Interviewer: The target is a ribonuclease P protein component from Negativicutes: MVKRFTLPKCGRLCQTKSFQAVYRSGKSYTNKLLVLYVLPNRSGKRRIGFAAGKRLGPAVVRNRLKRLLREAYRLHQGEILNGVDLVLVARQPLVKAGQAQTTKAFLEICSKAKLMAEKL

The starting binder is a nanobody, numbered sequentially: QVQLQESGGGLVQPGGSLRLSCSASGSVSDIREMGWYRQALGKQRELVANITYSGTPLYIDSVKGRFTISRDNAKNMVYLQMNSLKPEDTAVYFCNAVKLTDVERLKLDDYWGQGTQVTVSS

Where does it sit?

Designer: Its CDR3 covers the target's F19, Y23 and the G49–A51 strand, with acidic residues facing K54 and R55. CDR1 meets the target helix carrying Y23 and R24, and CDR2 lies near target T30 and R91. All structures and binding effects here are computed, not measured. Each round edits the template, the best design so far. Edited residues are the binder's, and their partners are the target's.

Interviewer: The first round is L58->F/V103->D. L58, in CDR2, rests on P93, and V103, in CDR3, on T16, F19 and Q20.

Designer: The calculation disfavors it and yields no reliable pose. A charge beside F19 may be costly, but either edit could be responsible.

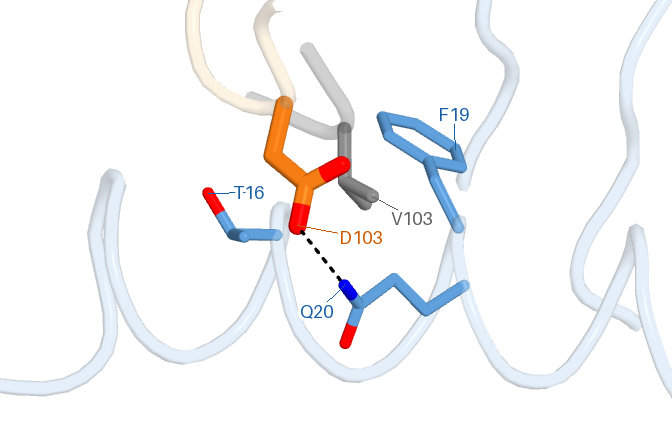
V103->D near target T16, F19 and Q20, with the old side chain gray, the new orange and the target blue. These views use one predicted model apiece and draw its polar contacts as dashes; the discussion ignores those that don't recur across predictions.

Interviewer: And N96->S/V103->T? N96, in CDR3, only grazes R55, while V103 has the same partners.

Designer: That is expected to hurt. The pose is uncertain, so the contacts offer no explanation.

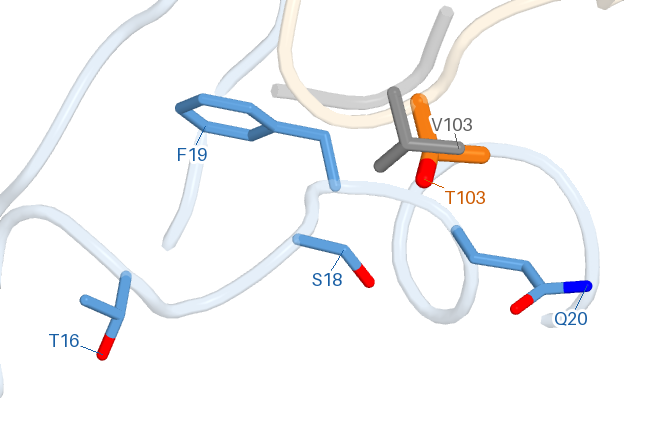
V103->T with target T16, S18, F19 and Q20.

Interviewer: Next is N50->T/L58->F/L106->I. N50, in CDR2, hydrogen-bonds to R91, L58 touches P93, and L106, in CDR3, lies against F19, G49 and F50.

Designer: It is predicted to be harmful, with no dependable pose. Isoleucine branches nearer the backbone and may fit leucine's place poorly, though that edit isn't isolated.

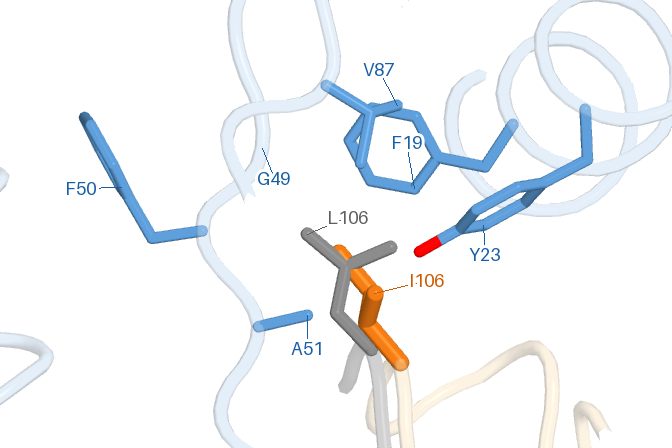
L106->I among target F19, Y23, G49 and F50.

Interviewer: What about R32->I/V103->P? R32, in CDR1, leans on Y23 and hydrogen-bonds to its backbone. V103 covers T16, F19 and Q20.

Designer: The pair is expected to enhance affinity and becomes the template. I32 keeps only the packing on Y23. P103 sits against S18 and Q20 and makes a backbone-to-backbone hydrogen bond with F19, which may anchor the loop. Binder D30, E33 and T52 gain hydrogen bonds, while N50 loses its bond to R91.

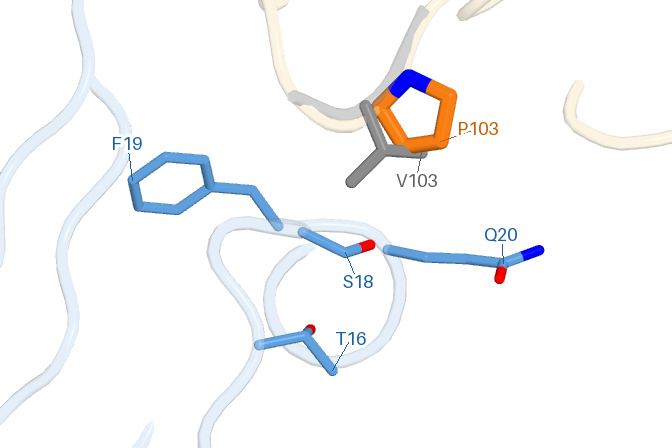
V103->P beside target S18, F19 and Q20.

Interviewer: Then E104->D/L106->I, both in CDR3. E104 now touches K17 and S18, and L106 contacts F19, G49, F50 and V87.

Designer: Conservative as they look, they are expected to reduce affinity. No trustworthy pose emerges, but the recurrence of I106 suggests shape matters there.

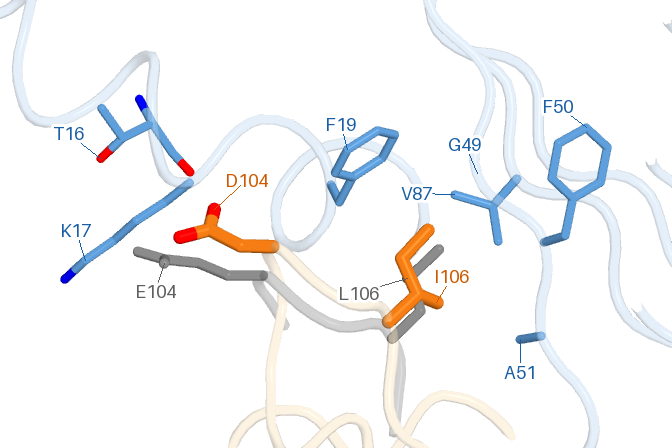
L106->I/E104->D with target K17, F19, F50 and V87.

Interviewer: How does N50->K/L58->Y fare? N50 brushes R55, and L58 now lies on R91.

Designer: It is strongly disfavored by the calculation. The pose is unresolved, though a lysine near those arginines could be repelled.

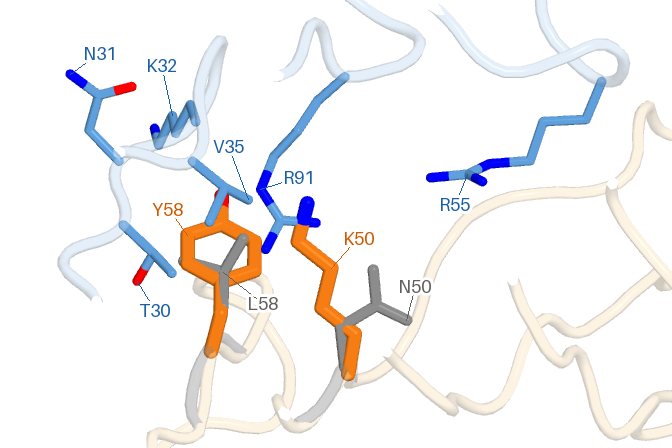
L58->Y/N50->K laid onto the template's pose, near target K32, R55 and R91.

Interviewer: Consider S54->G/T56->N/L108->R. In CDR2, S54 and T56 both hydrogen-bond to S28. L108, in CDR3, covers A51 and G53.

Designer: These are predicted to be harmful, without a credible pose. Losing two hydroxyls or adding positive charge against a basic target could each explain it.

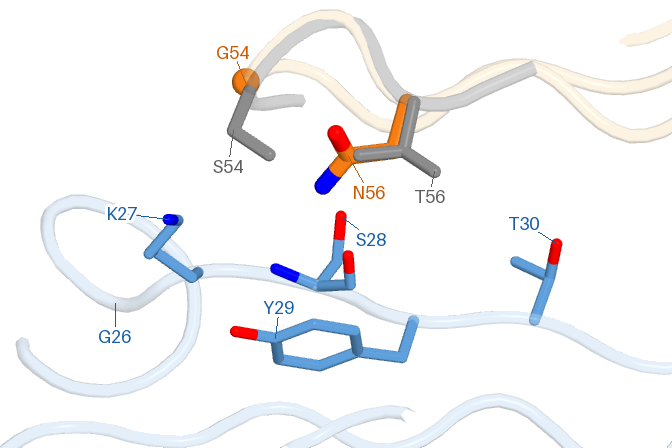
T56->N/S54->G laid onto the template's pose, along target K27, S28 and T30.

Interviewer: And S54->D/P103->A? S54 bonds to S28, and P103 touches S18 and Q20 while bonding to F19.

Designer: The calculation favors this pair, and both carry forward. D54 hydrogen-bonds to S28's side chain and backbone and lies against K27, whose charge may suit it. A103 retains proline's contacts, so the ring seems unnecessary.

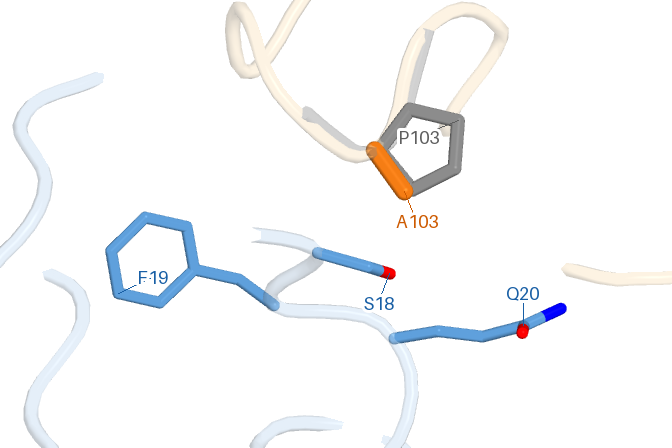
P103->A next to target S18, F19 and Q20.

Interviewer: Now D30->S/N96->S. D30, in CDR1, hydrogen-bonds to Q20 and Y23 and forms a salt bridge with R24. N96 skims R55.

Designer: The round is expected to hurt. S30 hardly reaches Q20, and S96 has no lasting partner. Losing the aspartate's network is the likelier cause.

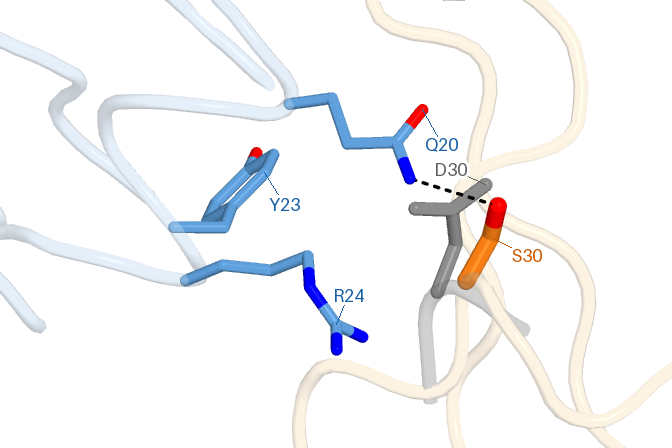
D30->S facing target Q20, Y23 and R24.

Interviewer: What of I32->F/L100->P/A103->P? I32 rests on Y23, L100 in CDR3 on Q20 and Y23, and A103 bonds to F19.

Designer: The calculation disfavors them. F32 moves to target Y37 and V89, P100 keeps only Y23, and P103 loses the backbone bond. Proline made that bond earlier, so the accompanying edits may be displacing the loop.

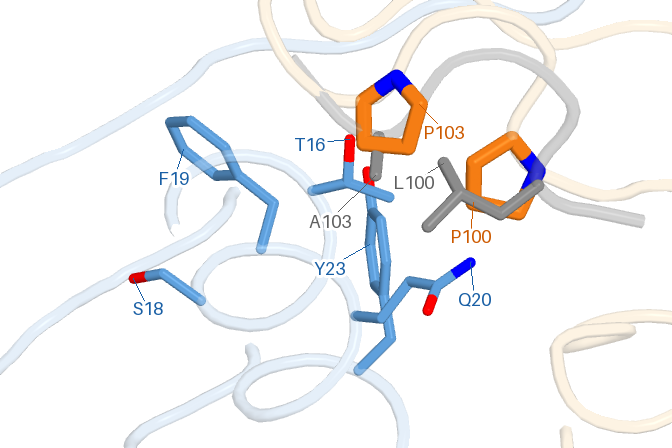
A103->P/L100->P with target F19, Q20 and Y23.

Interviewer: Take S29->F/L58->Y/T101->I. S29, in CDR1, grazes R24, L58 lies on R91, and T101, in CDR3, has no steady partner.

Designer: This is predicted to be helpful and becomes the template, despite lost salt bridges at binder D30 and D109. F29 packs against R24 and hydrogen-bonds to it through its own backbone, Y58 spans K32 and R91, and I101 stays free. Aromatic rings plausibly suit these long basic side chains, which casts suspicion on K50 in the earlier Y58 round.

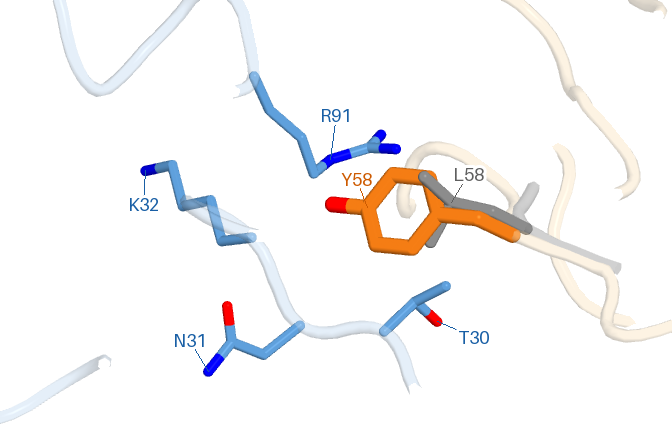
L58->Y beside target K32 and R91.

Interviewer: Next, F29->Y/T52->S/L106->V. F29 holds R24, T52 in CDR2 touches S28 and target Y37, and L106 meets F19, G49, F50 and V87.

Designer: Expected affinity drops sharply. Y29 keeps R24 and adds Q20. S52 still bonds to S28 but stops packing there, and V106 trades F50 for A51. The shorter side chains probably fit less snugly.

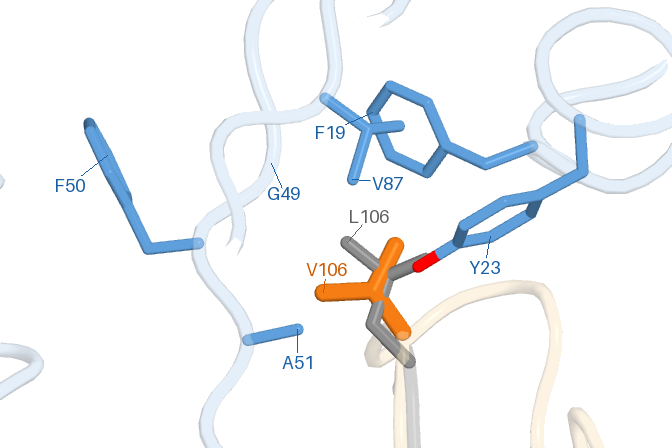
L106->V among target F19, F50, A51 and V87.

Interviewer: And I31->L/D54->F/L100->F? I31, in CDR1, brushes Y23, D54 engages K27 and S28, and L100 rests on Y23.

Designer: The set is predicted to be harmful. L31 has no steady contact, F100 stays on Y23, and F54 only skims the surface. Phenylalanine's side chain cannot hydrogen-bond to S28, a likely cost, and binder F29 also releases R24.

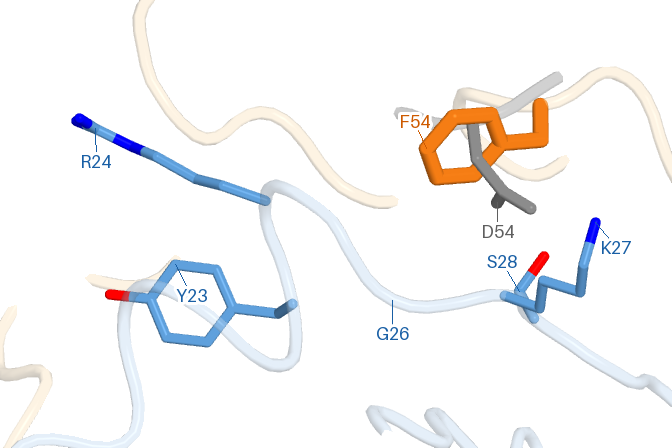
D54->F near target R24, G26, K27 and S28.

Interviewer: What happens with Y58->L/A103->V? Y58 covers K32 and R91, and A103 touches S18 and Q20 while bonding to F19.

Designer: Restoring these starting residues is expected to hurt badly. L58 keeps only R91, and V103 touches T16 and Q20 without the F19 bond. Valine's branching may keep the backbones apart, though both edits could contribute.

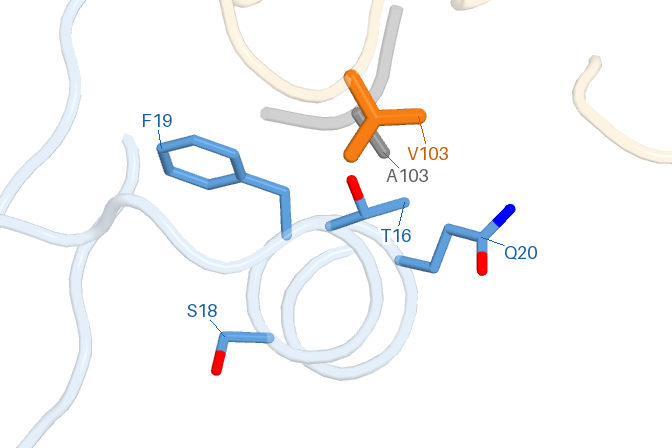
A103->V with target T16, F19 and Q20.

Interviewer: Then I32->T/V98->I/K107->E. I32 lies on Y23, while V98 and K107, in CDR3, lack steady partners.

Designer: They are favored by the calculation and are kept. T32 stays on Y23, I98 grazes R55, E107 remains free, and binder E33 regains a hydrogen bond to target Y37. These contacts explain little, though added negative charge may suit this basic target.

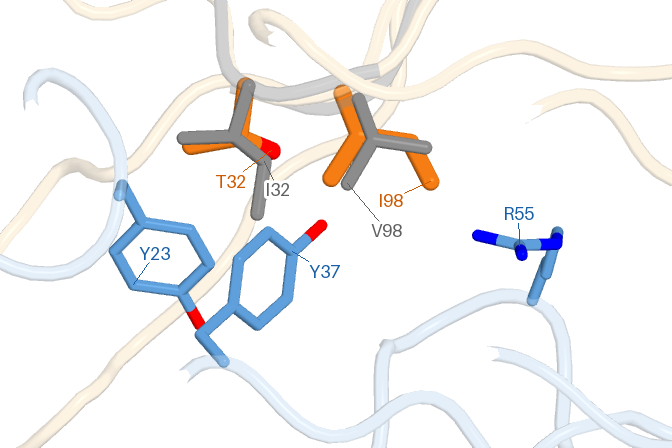
I32->T/V98->I with target Y23, Y37 and R55.

Interviewer: Which design is best overall?

Designer: That last template, with a confidently modelled interface and predicted binding far better than the start: QVQLQESGGGLVQPGGSLRLSCSASGSVFDITEMGWYRQALGKQRELVANITYDGTPYYIDSVKGRFTISRDNAKNMVYLQMNSLKPEDTAVYFCNAIKLIDAERLELDDYWGQGTQVTVSS

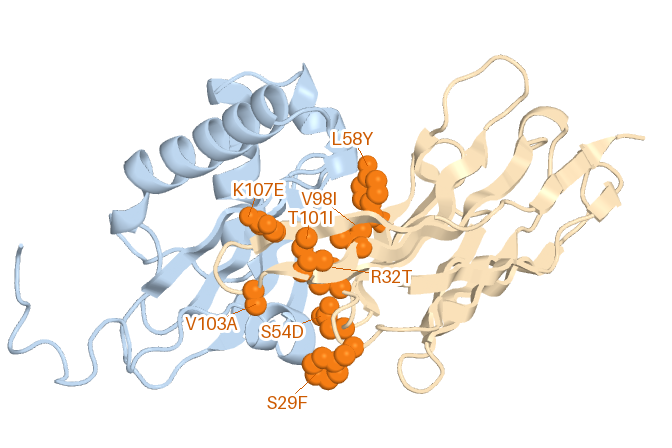
The final complex, target pale blue and binder pale orange, with side chains that differ from the start as orange spheres.

Interviewer: So what does this target want?

Designer: Edits came in groups, so individual credit is tentative. In CDR3, the predictions favor leucine at 106 against the target's F19 and F50, alanine at 103 allowing the backbone bond to F19, leucines at 100 and 108, and aspartates at 109 and 110 facing K54 and R55. In CDR2, they favor T52, D54 and T56 hydrogen-bonding to target S28, and tyrosine at 58 against K32 and R91. In CDR1, they favor phenylalanine at 29 on R24, aspartate at 30 bonding to Q20, and a modest side chain at 32 on Y23. They argue against valine or threonine at 103, isoleucine or valine at 106, removing the polar groups that hold S28, and adding positive charge at 50 or 108.